The target was the Erythromycin biosynthesis protein CIII-like C-terminal domain-containing protein from Actinomycetes.

Target sequence, possibly a single domain of the protein: MLLVSLGSAYTRQAAFYRECVAAFGDLPGWHVVLQIGKYVDPGELGEIPANVEVHNWVPQLAILERADAFITHAGMGGSSEGLYCGVPMIAVPQGAEQPMNADRLVELGVARRLDMADATAGALRAALTELTADAEVARRVARLRDEVRAEGGTARAADLIEDALR

Starting minibinder: NKLKKTIKKLKKKARKKKTPKAKQILRLLDKLEKILNDPDFDDEDYYDEMDYIFEELRKVAGLDIDDQFVLFFFIIEYRAQ

Folding the sequences together gives this model.
């Protein structure tokens, strides 16, 4: 299962979503959940193949617990949830901190970066195929998931905030 | 439940400091607490507001990129219940 989500702030990307439908529509063995935000109408994507679900909103964490790959804008939430669920990522950063998050995920060996301007159907399909065929990516993301969960989440975040208050 | 107790503890510490930085952290923790207690809050608004709150917490705390992933675990553990 593939989740595609650009978050919720900068989701006016109908051309990108059409490339995703072209890339992954009717792709054998894949079911695709495509989150398009609240500013794009599903009708703007043309006919939707049977293996693609299009939604304005999704329960992202619940989907990521079952996902085999995640195409993300690499926002803070999406990047962290991808790591927490042990899901290989394709990072498509748009701005703000997203390019830095994307580069860090690539440096950790759990993602490929693909800039929006280069995100054609062919490039998206190639990135997914290469990412999911790489057994080292699968091992690294599973190891990082286990390490991340062992850090104690809420307790670690509280310590960081407490330190800031000194 | 543990998250909510942790937030209350952190808010109490922030109130005692009374610095501009502590006041900013307190305001962000208040927003977070309101979201967690609001049964009617739209889930899509949760993503937007949570991303904002934790981005601002990272900036105020002067944290690096690896630490910012840790900050988001605050919410992920709550939502994974």
């Amino acid at each position: 299962m593939l989740l595609v989500s650009l978050g919720s702030a900068y989701t006016r990307q109908a051309a990108f979503y059409r490339e995703c439908v072209a890339a992954f529509g009717d792709l054998p063995g894949w079911h695709v959940v495509l989150q398009i935000g609240k500013y794009v109408d599903p009708g703007e994507l043309g006919e939707i193949p049977a293996n693609v679900e299009v939604h304005n909103w999704v329960p992202q964490l619940a989907i990521l617990e079952r996902a085999d790959a995640f195409i993300t804008h690499a926002g803070m939430g999406g990047s962290s949830e991808g790591l927490y669920c042990g899901v290989p990522m394709i990072a498509v950063p748009q701005g703000a901190e997203q390019p830095m998050n994307a580069d860090r995920l690539v440096e950790l060996g759990v993602a490929r970066r693909l800039d929006m301007a280069d995100a054609t159907a062919g490039a998206l399909r190639a990135a997914l195929t290469e990412l999911t065929a790489d057994a080292e990516v699968a091992r690294r993301v599973a190891r990082l998931r286990d390490e991340v969960r062992a850090e104690g989440g809420t307790a670690r975040a509280a310590d960081l905030i407490e330190d800031a208050l000194r | 439940n543990k998250l909510k107790k942790t937030i209350k503890k952190l808010k109490k510490k922030a109130r005692k400091k009374k610095t501009p930085k502590a006041k900013q952290i307190l305001r962000l923790l208040d927003k977070l607490e309101k979201i967690l207690n609001d049964p009617d809050f739209d889930d899509e608004d949760y993503y937007d507001e949570m991303d904002y709150i934790f981005e601002e917490l990272r900036k105020v705390a002067g944290l690096d990129i690896d630490d910012q992933f840790v900050l988001f675990f605050f919410i992920i553990e709550y939502r994974a219940q």

All structures and effects on binding described here were predicted by computation, and none was measured in an experiment.

The first variant, with asparagine in place of Phe69 in the binder's fourth helix, was predicted to weaken binding. The phenyl ring had rested against target Ser79, Ser80 and Leu83, whereas asparagine offered only a hydrogen bond to Ser80. That bond probably could not repay the loss of nonpolar packing. The starting design remained the parent, the best design so far and the basis for the next substitution.

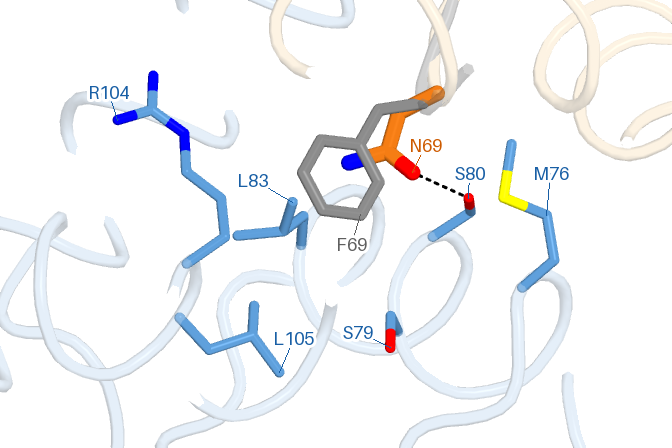
Asparagine (orange) in place of binder Phe69 (gray), with target residues in blue, including Ser79, Ser80 and Leu83. Dashes in these pictures mark polar contacts in a single prediction; only those that persist from model to model count as bonds in the text.

Leucine in place of Phe73, a turn along the same helix, left predicted binding about the same. Leucine lost the ring's contact with target Ser80 but still reached Tyr84, Val148 and Gly153, suggesting that aromaticity was dispensable here. The parent kept its phenylalanine.

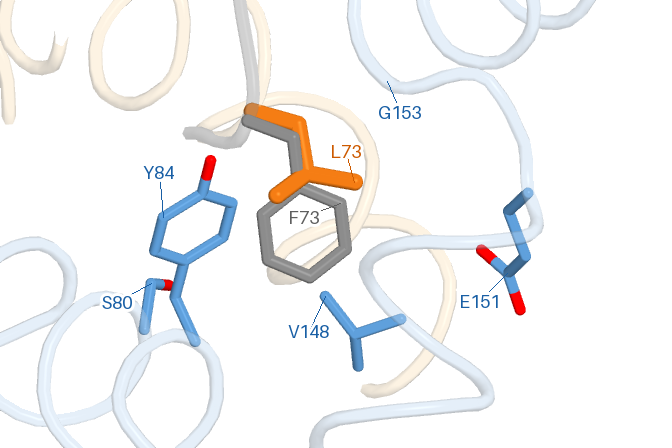
Leucine in place of binder Phe73, with target Ser80, Tyr84, Val148 and Gly153.

In the binder's first helix, leucine in place of Ala14 was computed to be unfavorable. Both side chains touched target Leu165, so the added bulk found no new partner. Elsewhere, binder Glu77 lost a hydrogen bond to target Thr154 and its packing against Gly153, perhaps because the larger residue shifted how the binder sat.

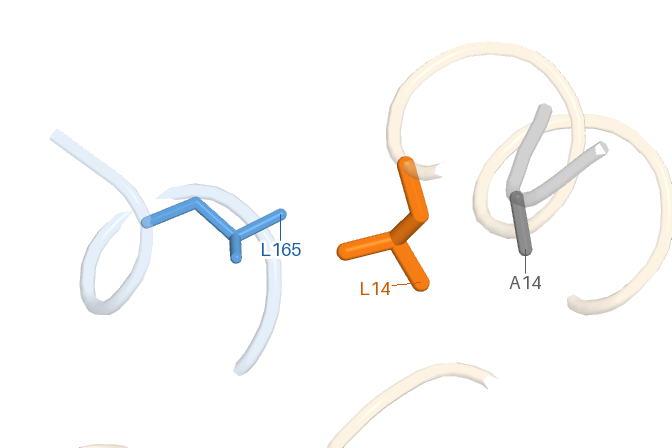
Leucine in place of binder Ala14, with target Leu165.

Lysine in place of Ile76, in the fourth helix, was predicted to weaken binding. Isoleucine had fitted among target Leu61, Ser80, Glu81 and Tyr84. Lysine formed a salt bridge with Glu81 but abandoned the others, and binder Phe73 and Glu77 also lost touch with target Tyr84. A charge pair seemed a poor exchange for this cluster of packing.

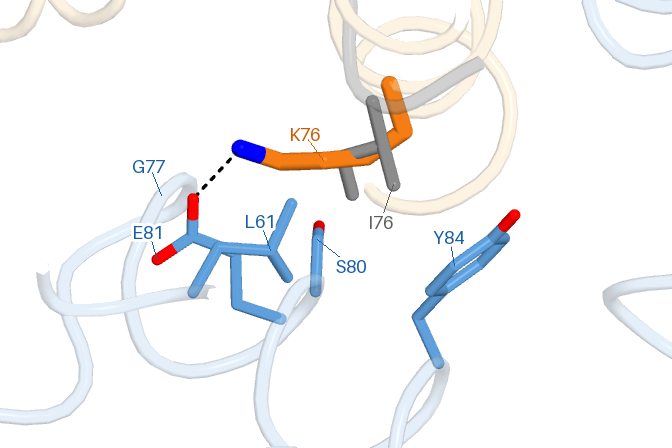
Lysine in place of binder Ile76, with target Leu61, Ser80, Glu81 and Tyr84.

Valine in place of Ile7, in the binder's first helix, was computed to be neutral and was not retained. Neither residue made a persistent contact with the target.

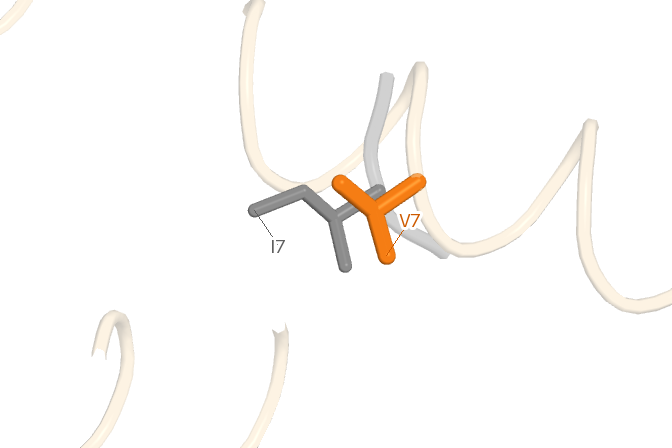
Valine in place of binder Ile7, with no target residue near enough to show.

With arginine in place of Gln68 in the fourth helix, predicted binding was essentially unchanged. Arginine preserved the contact with target Met76 and added a salt bridge to Glu97. The cost of drawing charged groups away from water may have offset their attraction, and the parent stayed as it was.

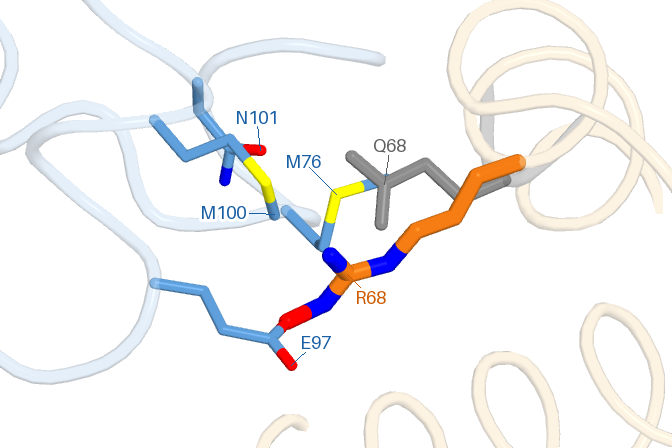
Arginine in place of binder Gln68, with target Met76 and Glu97.

Methionine in place of Phe74, also in the fourth helix, was predicted to strengthen binding greatly. Phenylalanine had touched target Thr154, Ala157 and Ile161, and methionine kept only Thr154 and Ala157. Meanwhile, binder Phe73 gained contact with target Leu83, and binder Glu55 no longer lay near the like charge of target Glu97. A flexible, unbranched side chain may have let the helix settle more comfortably than a rigid ring allowed. This variant became the parent.

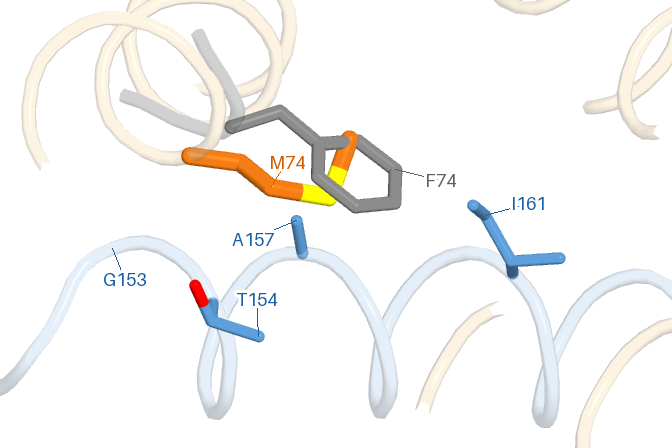
Methionine in place of binder Phe74, with target Thr154, Ala157 and Ile161.

On that parent, tyrosine in place of Phe73 was computed to be unfavorable. The ring still met target Ser80, Tyr84 and Val148 but traded Leu83 for Gly153, and binder Glu55 again approached target Glu97. Since leucine had been tolerated earlier, the site appeared to accept nonpolar side chains more readily than the extra length and polarity of a hydroxyl group.

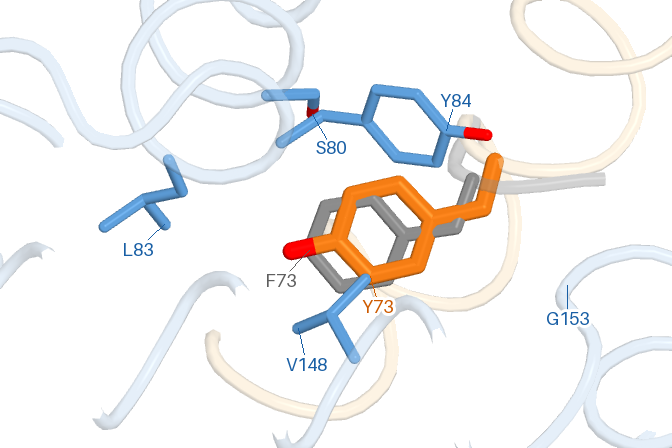
Tyrosine in place of binder Phe73, with target Ser80, Leu83, Tyr84 and Val148.

Histidine in place of Phe72, the adjacent binder residue, was predicted to strengthen binding. The smaller ring stayed against target Met76 and Ser80 and gave up Gly77. A compact, polar ring may have suited this partly polar surface, although no new hydrogen bond appeared to support that reading. His72 was carried forward with Met74.

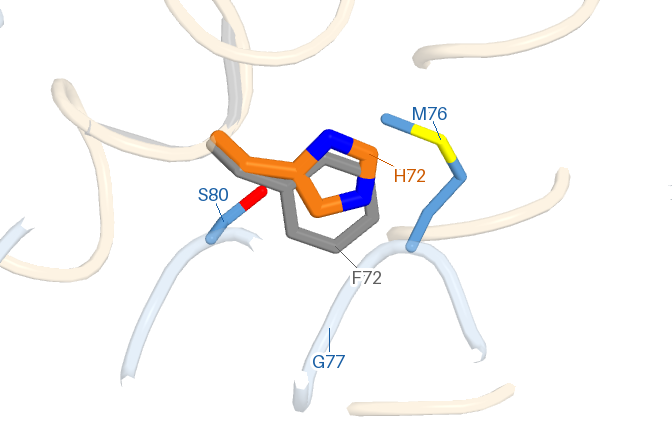
Histidine in place of binder Phe72, with target Met76, Gly77 and Ser80.

Aspartate in place of Glu55, in the binder's third helix, made no appreciable difference to predicted binding. The substitution shortened the side chain while conserving its charge, and neither form engaged the target consistently. Glutamate stayed.

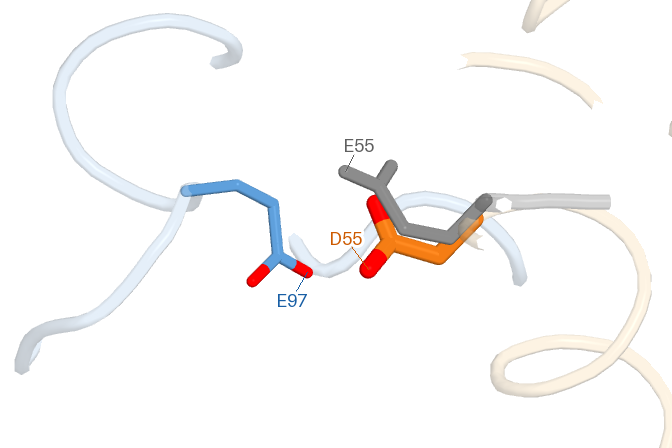
Aspartate in place of binder Glu55, with target Glu97.

A variant with methionine in place of Lys11 was computed to bind about as well as the parent and was set aside. This first-helix position had no lasting partner on the target, whether charged or nonpolar.

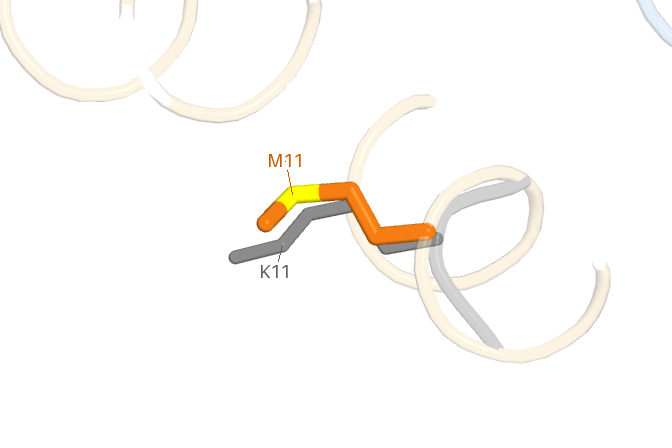
Methionine in place of binder Lys11, with no target residue close enough to draw.

Isoleucine in place of His72 was predicted to weaken binding severely. It touched target Met76 and Ser80 just as histidine had, so the contacts alone did not explain the loss. Phenylalanine and histidine both present flat rings, whereas isoleucine branches close to the backbone and may have fitted poorly where the fourth helix met the target.

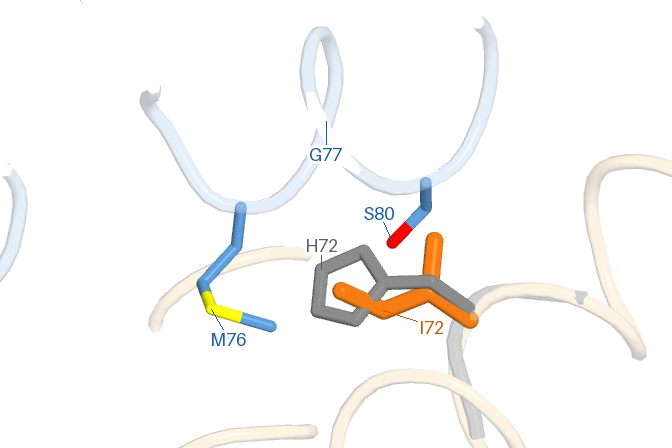
Isoleucine in place of binder His72, with target Met76, Gly77 and Ser80.

Tyrosine in place of Asp43, in the third helix, was computed to be favorable. Aspartate had only grazed target Trp57, and tyrosine made similarly faint contact with Glu81, so the benefit may have been indirect. Binder Tyr47 gained a hydrogen bond to the backbone of target Gly77, binder Phe69 exchanged target Ser80 for Leu105, and binder Phe73 reached target Gly153, although a salt bridge between binder Glu44 and target Lys38 disappeared. Tyr43 joined His72 and Met74 in the parent.

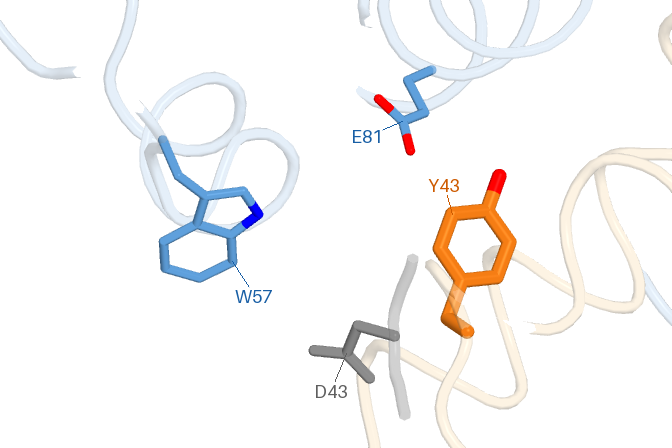
Tyrosine in place of binder Asp43, with target Trp57 and Glu81.

Glutamine in place of Tyr47, a turn further along, left predicted binding much as it was. Tyrosine's packing and hydrogen bond with target Gly77 both vanished, and glutamine found no stable replacement. That bond was therefore unlikely to account for the preceding gain by itself. The parent retained Tyr47.

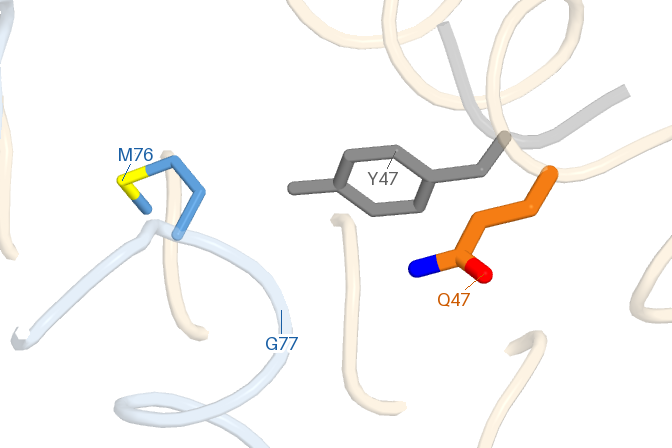
Glutamine in place of binder Tyr47, with target Met76 and Gly77.

In the fourth helix, glutamate in place of Asp67 was computed to be neither favorable nor unfavorable. Both acids lay against target Leu160, and the longer one formed no salt bridge. It was not adopted.

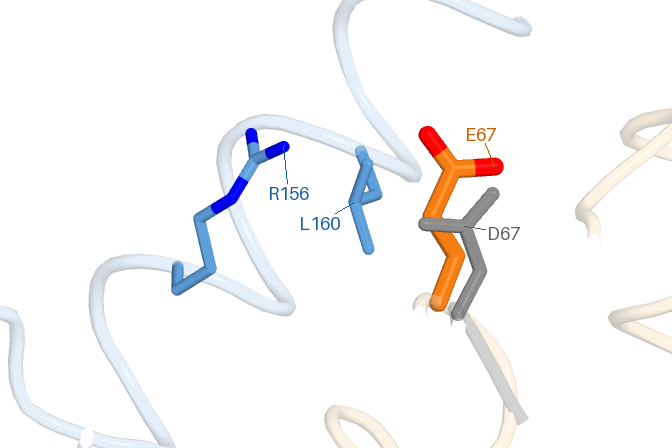
Glutamate in place of binder Asp67, with target Arg156 and Leu160.

Alanine in place of Val60, in the binder's third helix, had no clear effect on predicted binding. Neither side chain held a contact with the target, and the rearrangements elsewhere apparently mattered little on balance. Valine was kept.

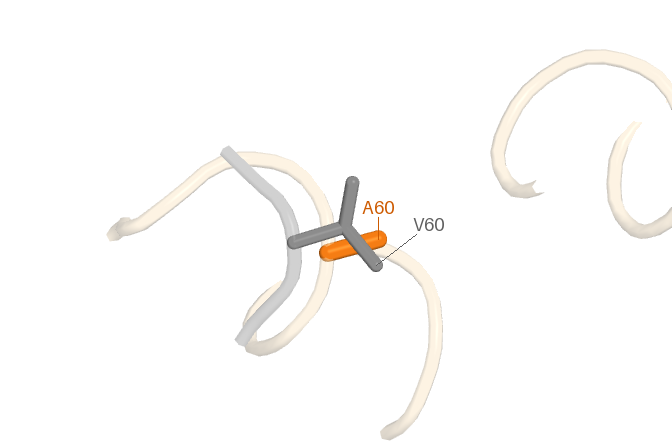
Alanine in place of binder Val60, with no target residue within drawing range.

Aspartate in place of Glu55, now on the parent carrying Tyr43, was again computed to be neutral and was not kept. As before, neither acid had a regular partner on the target.

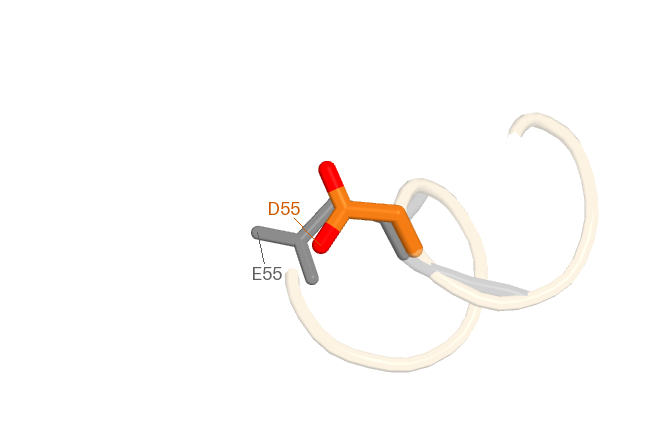
Aspartate in place of binder Glu55, with no target residue near enough to appear.

The best design overall combined tyrosine in place of Asp43, histidine in place of Phe72 and methionine in place of Phe74. It was predicted to bind far more strongly than the starting design, and its interface was modelled with confidence.

Final minibinder: NKLKKTIKKLKKKARKKKTPKAKQILRLLDKLEKILNDPDFDYEDYYDEMDYIFEELRKVAGLDIDDQFVLHFMIIEYRAQ

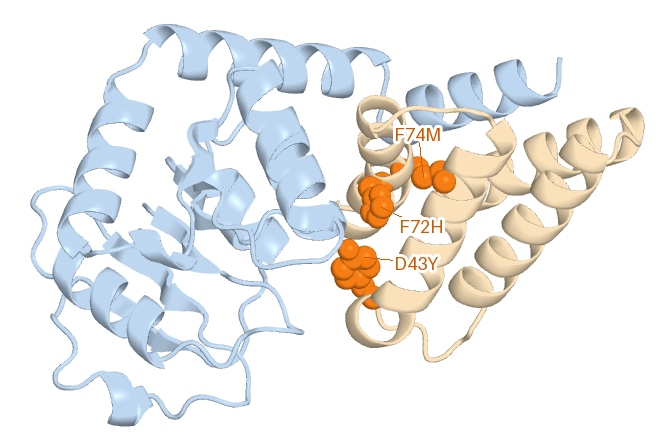
The whole final complex, with the target pale blue, the binder pale orange and binder Tyr43, His72 and Met74 as orange spheres.

For this target, the predictions favored an interface carried by the binder's fourth helix, with side chains matched in shape as well as polarity. Binder Phe69 lay against target Met76, Ser79, Leu83 and Leu105, and binder Ile76 against target Leu61, Ser80, Glu81 and Tyr84. Position 73 accepted phenylalanine or leucine beside target Tyr84 and Val148. Flexible methionine was preferred at 74, against target Thr154 and Ala157, and the small ring of histidine at 72, against target Met76 and Ser80. At the margin, tyrosine was favored over aspartate at binder position 43, for uncertain reasons.

Around this core, binder Glu77 formed hydrogen bonds with target Gly153 and Thr154, and binder Lys13, Asp66 and Arg79 paired with target Glu162, Arg104 and Glu81, respectively, although none of these binder residues was varied. The predictions argued against trading nonpolar packing for a hydrogen bond at binder position 69 or a salt bridge at 76, and against tyrosine's hydroxyl at 73, leucine's bulk at 14 and, most strongly, branched isoleucine at 72.